# Side-chain choices in a nanobody designed against Cas2

The target was the CRISPR-associated endoribonuclease Cas2 from Bacteroidales, possibly a single domain of it: MHILVTYDVDTTSKEGARRLRHVAKACIDYGQRVQNSVFECEVTEAQYCLLIERIKRIIDMSLDSVRFYILNKNENKRVKVIGVETAYKVNNALII

The starting binder was a nanobody (VHH): EVQLVESGGGLVQAGGSLRLSCVASGITLGNGLTAWYRQPPGNERDWVATIFRSYTFYADSVKGRFTVSRDNAKNTLYLQMNSLEPEDTATYYCWDHKARIWGQGTLVTVSS

Structure prediction before any mutation:
Amino acid sequence: MHILVTYDVDTTSKEGARRLRHVAKACIDYGQRVQNSVFECEVTEAQYCLLIERIKRIIDMSLDSVRFYILNKNENKRVKVIGVETAYKVNNALII
Amino acid sequence: EVQLVESGGGLVQAGGSLRLSCVASGITLGNGLTAWYRQPPGNERDWVATIFRSYTFYADSVKGRFTVSRDNAKNTLYLQMNSLEPEDTATYYCWDHKARIWGQGTLVTVSS
Repeated sequence: MHILVTYDVDTTSKEGARRLRHVAKACIDYGQRVQNSVFECEVTEAQYCLLIERIKRIIDMSLDSVRFYILNKNENKRVKVIGVETAYKVNNALII
Repeated sequence: EVQLVESGGGLVQAGGSLRLSCVASGITLGNGLTAWYRQPPGNERDWVATIFRSYTFYADSVKGRFTVSRDNAKNTLYLQMNSLEPEDTATYYCWDHKARIWGQGTLVTVSS
């Protein structure tokens, strides 16, 4: 599987900064950084499931979000999200 | 200063079409990860579509009706919305992942 892993980790604390580094470490095992908080990875289906479970143990489900985009599959189930869907909304331009 | 500005919203009848624009300034969209979200009245913000390089991804509710695209010469993200339904009524926002910033939003109202 060819996948894109994108993450938005709340780094307003030292614990959040640690989670960010650990998410990046998990992604490095399977691919390379292509943008800040964006990795392009090559995985088997088994490795994909293991990566998801590893990232679930790292992130804070109420503060962080991670999206998995499947680049080389049919359109069904091409996107998986773990964590809070609204992580992109917190204290953004709408609050200005 | 980094800024995203959406436009092209309005009132449209069901079955109609609209094209939304999101103009970026202070950053270059390039081949980076950018997305459309929408917030229906009284509801949470929902993901709509993502573009990264030449890859595009869509929420199941909009597949086959909406098309996301980008014009790097104009530093602009687009959302072509066809076969609009009343359930598509929302404020539409663009998001840039690198800058972690939202636009101000553009209201789309689909009448039955």

The site lay across several target strands and their neighboring loops. The nanobody's CDR2 covered target L4, V34, E40 and the stretch from Y69 to V79, CDR1 met target T6 and Q35, and CDR3 reached target V38 and Y88. Residues are numbered sequentially along each chain, not by an antibody scheme.

All structures and binding changes described here were computed, and none was observed experimentally. Each design was made from, and compared with, the best sequence up to that point, called the template. Replacements always refer to the nanobody.

## Contacts across the CDR loops

The first design combined F57L in CDR2 with R100G in CDR3. F57 had packed against target Y69, L71, R78 and V79, while R100 only grazed target V9 and N92. The pair was predicted to destabilize the complex severely, and no reliable binding mode emerged. Loss of the broad aromatic ring was a plausible cause, although glycine could also have loosened CDR3.

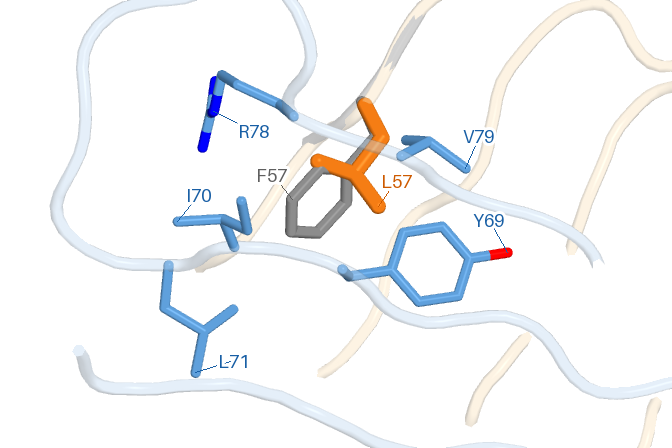
F57L laid onto the template's pose near target Y69, I70, L71, R78 and V79, with the old side chain gray, the new one orange and target residues blue. Each close-up shows one of several predicted models, with close polar atoms joined by dashes; a bond that most other predictions lack is treated as absent in the text.

The next design paired L33Y in CDR1 with K98A in CDR3. L33 had rested on target T6 and made a backbone hydrogen bond to target Q35, which K98 barely reached. This design came out far behind in the prediction and could not be placed with confidence. Tyrosine may have been too bulky for the leucine's space, but the two replacements were not separated.

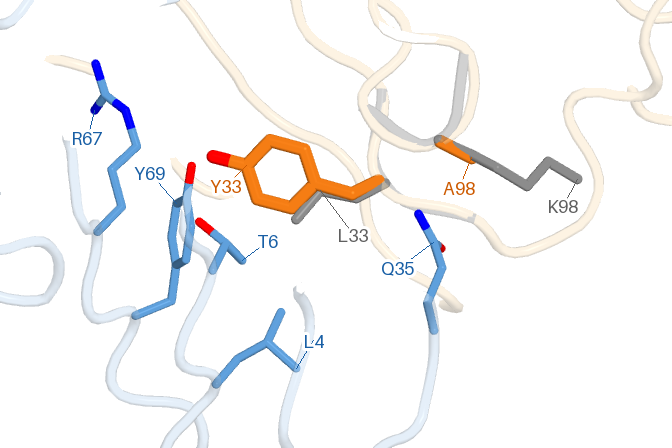
L33Y and K98A laid onto the template's pose near target L4, T6, Q35, R67 and Y69.

Y55K and R100Y were then made together. Y55, in CDR2, had lain against target L71, and R100 had only its marginal contacts. Binding was predicted to be greatly impaired, with no dependable pose. A flexible, charged lysine may have covered the leucine less well than a ring did, or CDR3 may not have accommodated tyrosine.

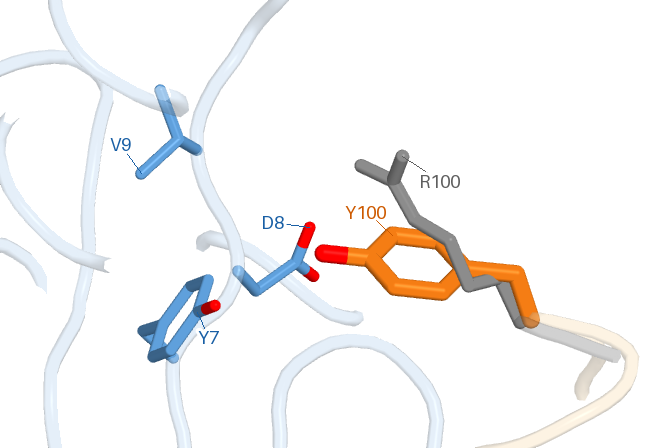
R100Y laid onto the template's pose near target Y7, D8 and V9.

Another design altered CDR2 twice, with R53P and Y55R. R53 had formed a salt bridge with target E40, and Y55 had covered target L71. The prediction put this design far behind and left its orientation uncertain. Proline cannot form a salt bridge and restricts the backbone, so it could have compounded the loss of the ring at 55. The starting sequence remained the template.

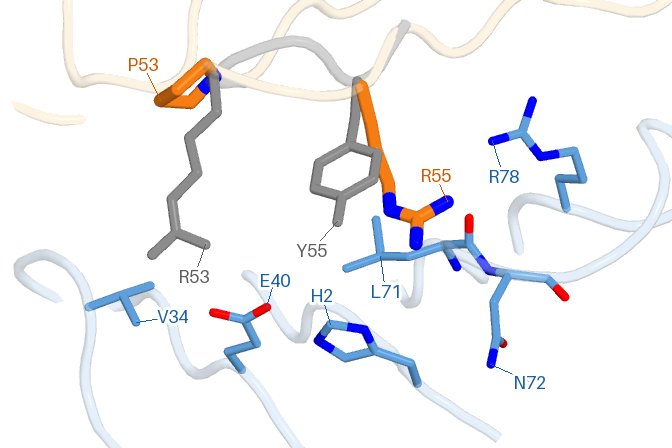
Y55R and R53P laid onto the template's pose near target V34, E40, L71 and N72.

## The aromatic residues of CDR2

F52Y added a hydroxyl group to a ring that had packed on target L4 and V34. This replacement was predicted to stabilize the complex, and the design became the template. Y52 kept both contacts and also packed against and hydrogen-bonded to target E40, while nanobody F57 gained a contact with target I70. Tyrosine probably suited this spot because a hydrophobic patch bordered a carboxylate, giving both ring and hydroxyl a partner.

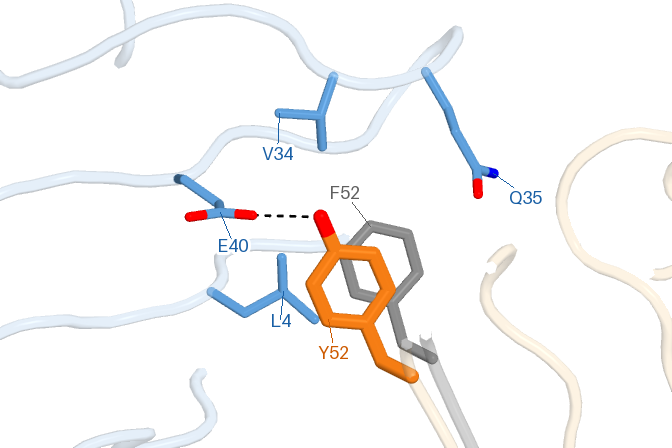
F52Y with target L4, V34, Q35 and E40.

Y55F made the opposite chemical change, removing the hydroxyl from the ring that lay on target L71. It came out behind in the prediction and was not kept. F55 still packed on L71, and nanobody F57 even gained a contact with target K77, so the contacts did not explain the loss.

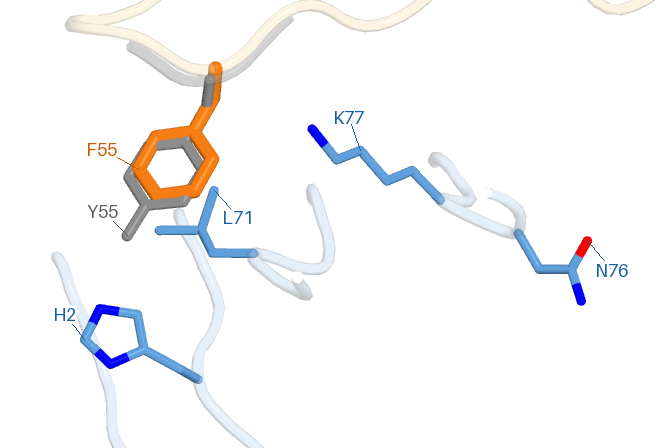
Y55F with target H2, L71, N76 and K77.

Y52L was combined with R100I. In the template, Y52 touched target L4, V34 and E40, and R100 now formed a salt bridge with target D8. The pair was predicted to impair binding severely, and no convincing arrangement was found. Neither aliphatic side chain could hydrogen-bond to a carboxylate, so the design probably gave up two polar anchors at once.

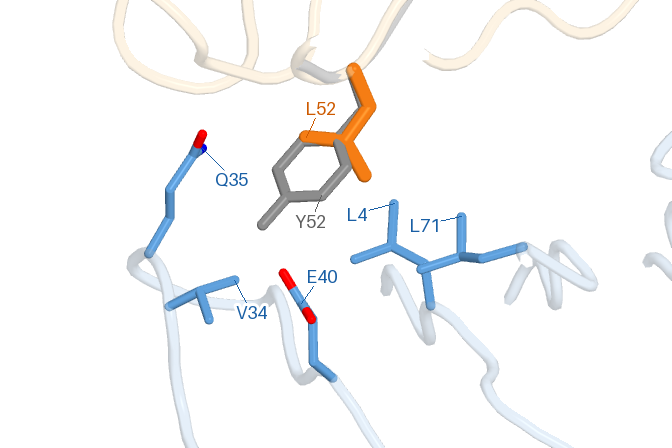
Y52L laid onto the template's pose near target L4, V34, Q35 and E40.

F57V replaced the ring that spanned target Y69, I70, L71 and V79. A large destabilization of the complex was predicted, and the nanobody had no well-defined position. Valine is hydrophobic but short, and presumably could not cover so wide a patch. This single replacement suggested that F57L could have accounted for much of the first design's result.

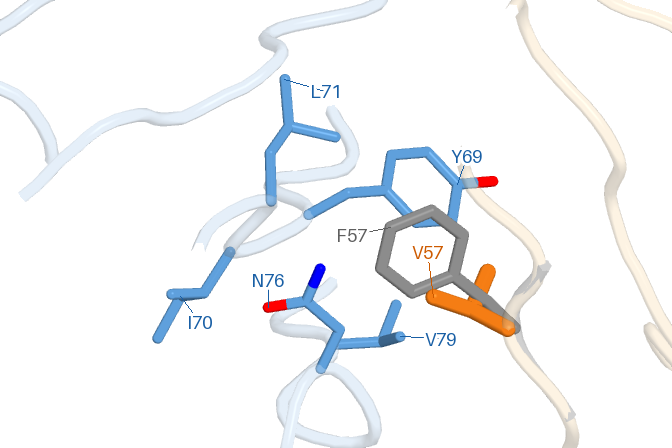
F57V laid onto the template's pose near target Y69, I70, L71 and V79.

## CDR1, CDR3 and the flanks of the site

G32A in CDR1 was paired with K98A in CDR3. Both original residues had only brushed target Q35. The design came out ahead in the prediction and became the template, carrying Y52, A32 and A98 forward. The alanines made only faint contacts, both with target Q35 and A98 also with target N36 and I95. Nearby, however, nanobody L33 gained packing on target L4, and nanobody H97 on target T6.

Alanine may have steadied CDR1 at 32 or relieved crowding at 98, letting those neighbors settle closer, but neither replacement could be credited alone. The result did point to L33Y as the likelier liability in the earlier design containing K98A.

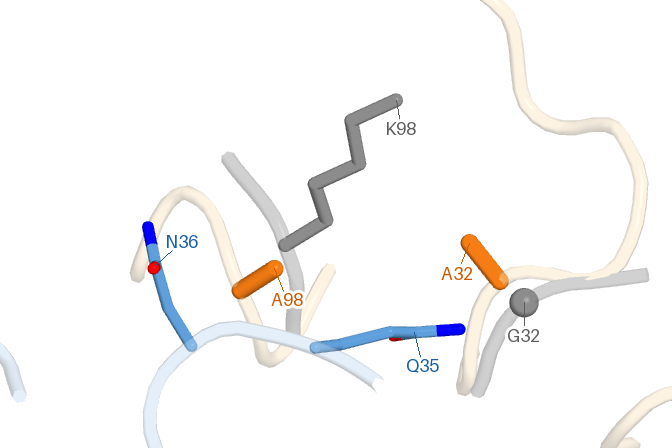
K98A and G32A with target Q35 and N36.

The next design carried R53A and, in CDR3, W95F. R53 had paired with target E40, and W95 had rested on target A87. Together the replacements were predicted to impair binding. A53 made no lasting target contact, F95 packed on target Y88 instead of A87, and nanobody L33 picked up target V38. The new packing apparently did not make up for the missing salt bridge, the smaller ring, or both.

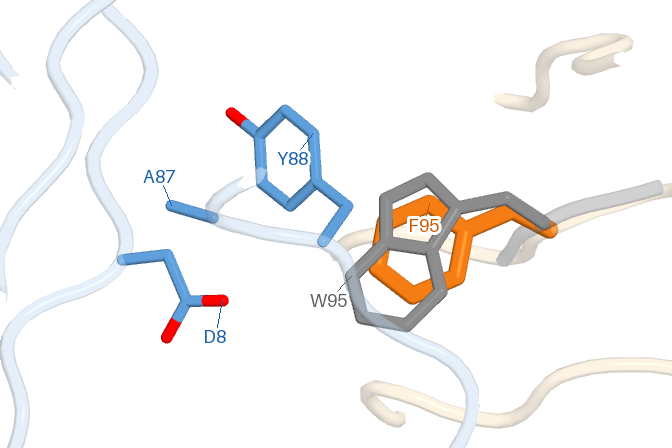
W95F with target D8, A87 and Y88.

## The CDR2 face around target L71

Y55R and F57Y changed both rings that touched target L71; F57 had also packed on target Y69, I70, R78 and V79. This design fell far behind in the prediction. R55 still packed on L71 and hydrogen-bonded to the backbone of target L71 and N72. Y57 bonded to the backbone of I70 but packed only on Y69 and V79, and nanobody T56 lost its backbone hydrogen bond to R78. The new polar contacts seemed to come at the cost of a close fit, showing that added hydrogen bonds need not improve a design.

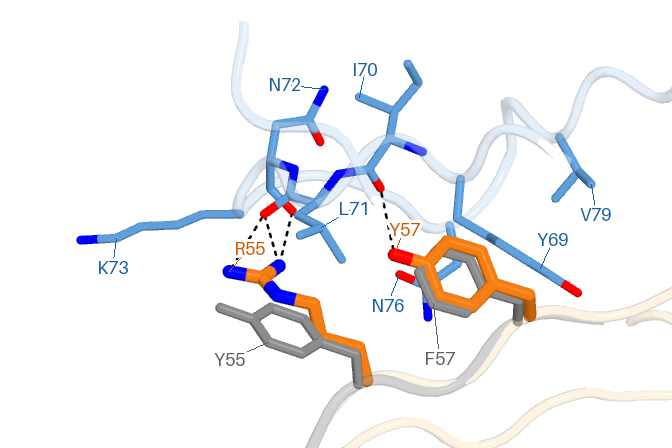
F57Y and Y55R with target Y69, I70, L71, N72 and V79.

Y52R exchanged the tyrosine that packed on target L4 and bonded to target E40 for a positively charged residue. The complex was predicted to be strongly destabilized, and no trustworthy pose was obtained. Arginine can pair with glutamate, but here it may have fitted the hydrophobic patch poorly, and it placed a second positive charge beside nanobody R53.

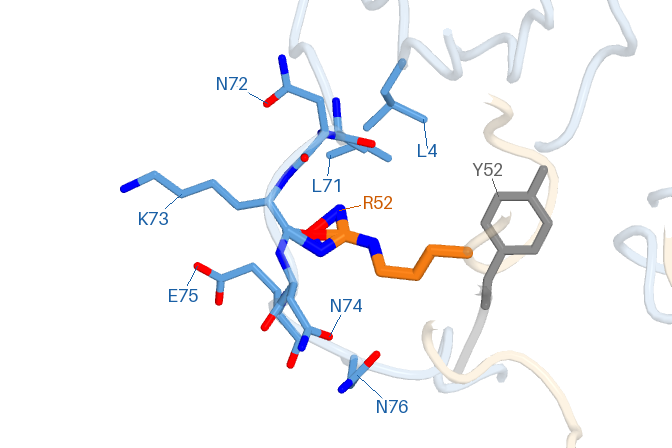
Y52R with target L4, L71 and N72 through N76.

F57D put a carboxylate in place of the ring lying on target Y69, I70, L71, R78 and V79. It was predicted to impair binding greatly and yielded no reliable placement. Aspartate offered little packing surface and would be costly to bury, a penalty that the nearby target R78 apparently could not offset.

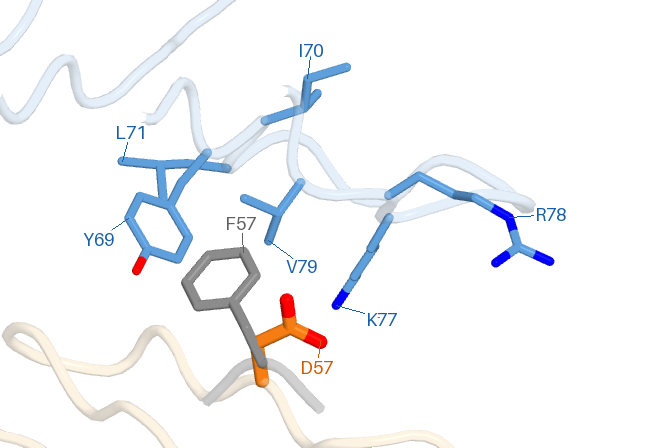
F57D with target Y69, I70, L71, K77, R78 and V79.

## The Q35 edge and the strand surface

A98S added a hydroxyl to a side chain that lightly touched target Q35, N36 and I95. Predicted binding was essentially unchanged, and the template kept alanine. S98 packed on target N36, suggesting that this edge had room for a small polar group but gained little from it.

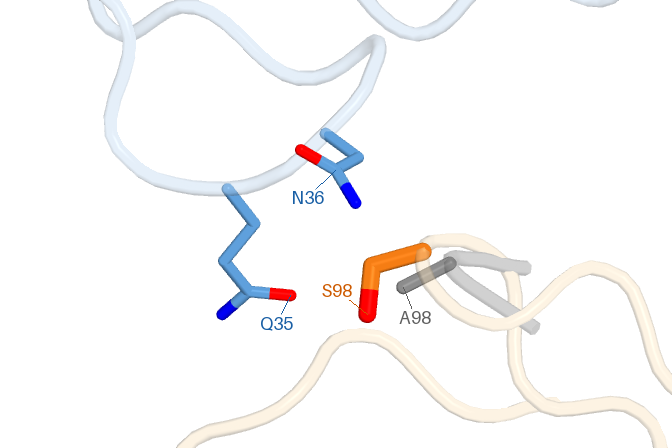
A98S with target Q35 and N36.

R53N and Y55T shortened the residues that had paired with target E40 and covered target L71, respectively. The prediction placed this design far behind, without a settled binding mode. Asparagine lacks arginine's charge and reach, and threonine lacks tyrosine's flat surface, so either loss could have contributed.

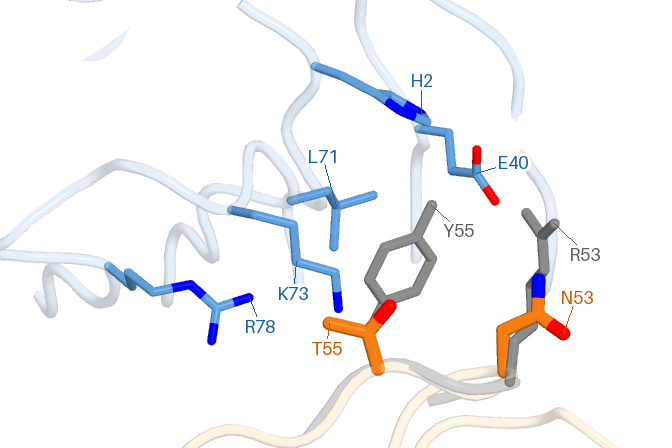
Y55T and R53N laid onto the template's pose near target H2, E40, L71, K73 and R78.

A32S was combined with Y52V. A32 had grazed target Q35, while Y52 had engaged target L4 and E40. The pair was predicted to destabilize the complex. S32 remained marginal, and V52 kept L4 but no longer reached E40. Nanobody L33 traded target L4 for target Y69, and nanobody N31 gained a backbone hydrogen bond to Q35. Losing the tyrosine's link to E40 was the likelier cause, although serine may have shifted CDR1.

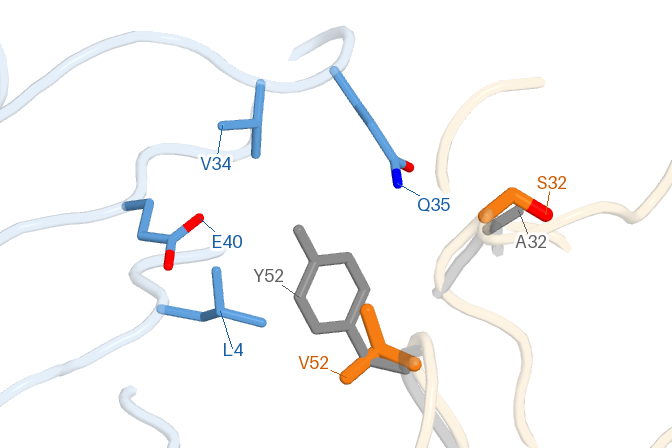
Y52V and A32S with target L4, V34, Q35 and E40.

Y52K and F57Y altered the ring on target L4 and E40 together with the ring on the patch from target Y69 to V79. Binding was predicted to be severely impaired, and the pose was unresolved. Lysine probably shared arginine's drawbacks at 52, and the hydroxyl at 57 may again have disturbed packing, although F57Y was never examined alone.

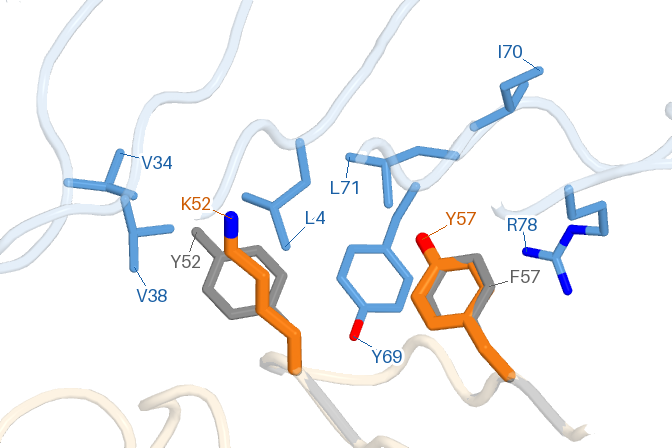
F57Y and Y52K laid onto the template's pose near target L4, V34, Y69, I70, L71 and R78.

A98I enlarged the alanine that sat loosely beside target Q35, N36 and I95. It came out behind in the prediction and was not adopted. I98 packed on Q35, but the framework residue W102 lost its contact with target A87. The branched side chain may have nudged CDR3 and the adjoining framework out of position, whereas alanine and serine were small enough to fit.

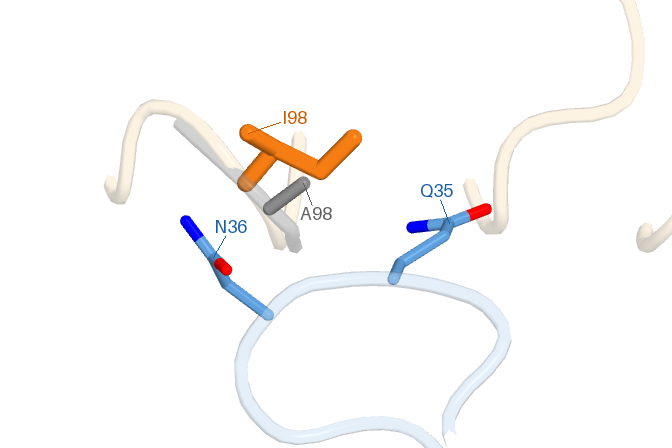
A98I with target Q35 and N36.

## The whole interface

The best design overall carried G32A, F52Y and K98A: EVQLVESGGGLVQAGGSLRLSCVASGITLGNALTAWYRQPPGNERDWVATIYRSYTFYADSVKGRFTVSRDNAKNTLYLQMNSLEPEDTATYYCWDHAARIWGQGTLVTVSS

It came out far ahead of the starting nanobody in the prediction, and its modelled interface was of moderate confidence.

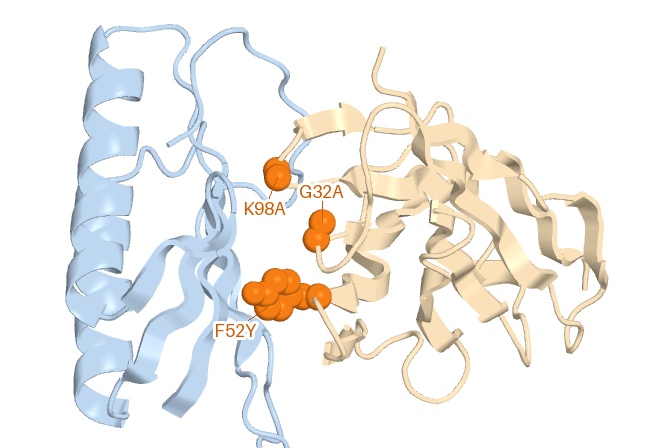
The final complex, with the target pale blue, the nanobody pale orange and side chains that differ from the start shown as orange spheres.

Against this target, the predictions favored an aromatic CDR2 with precisely placed polar groups. Single replacements supported phenylalanine at 57 over the patch around target Y69, L71 and V79, tyrosine at 52 between target L4 and E40, and tyrosine at 55 on target L71. Paired replacements gave less direct support for R53 and R100 opposite target E40 and D8, L33 on target L4 and T6, and W95 on target A87.

At the edge near target Q35, the predictions favored small residues: alanine at 32 and alanine or serine at 98. Nanobody R45, W47, T50, T56, H97 and W102 also contacted the target, but were never varied. The changes to avoid, by the same predictions, were shrinking the CDR2 rings or replacing them with charged residues, giving up the salt bridges, and adding bulk at 98 or probably at 33.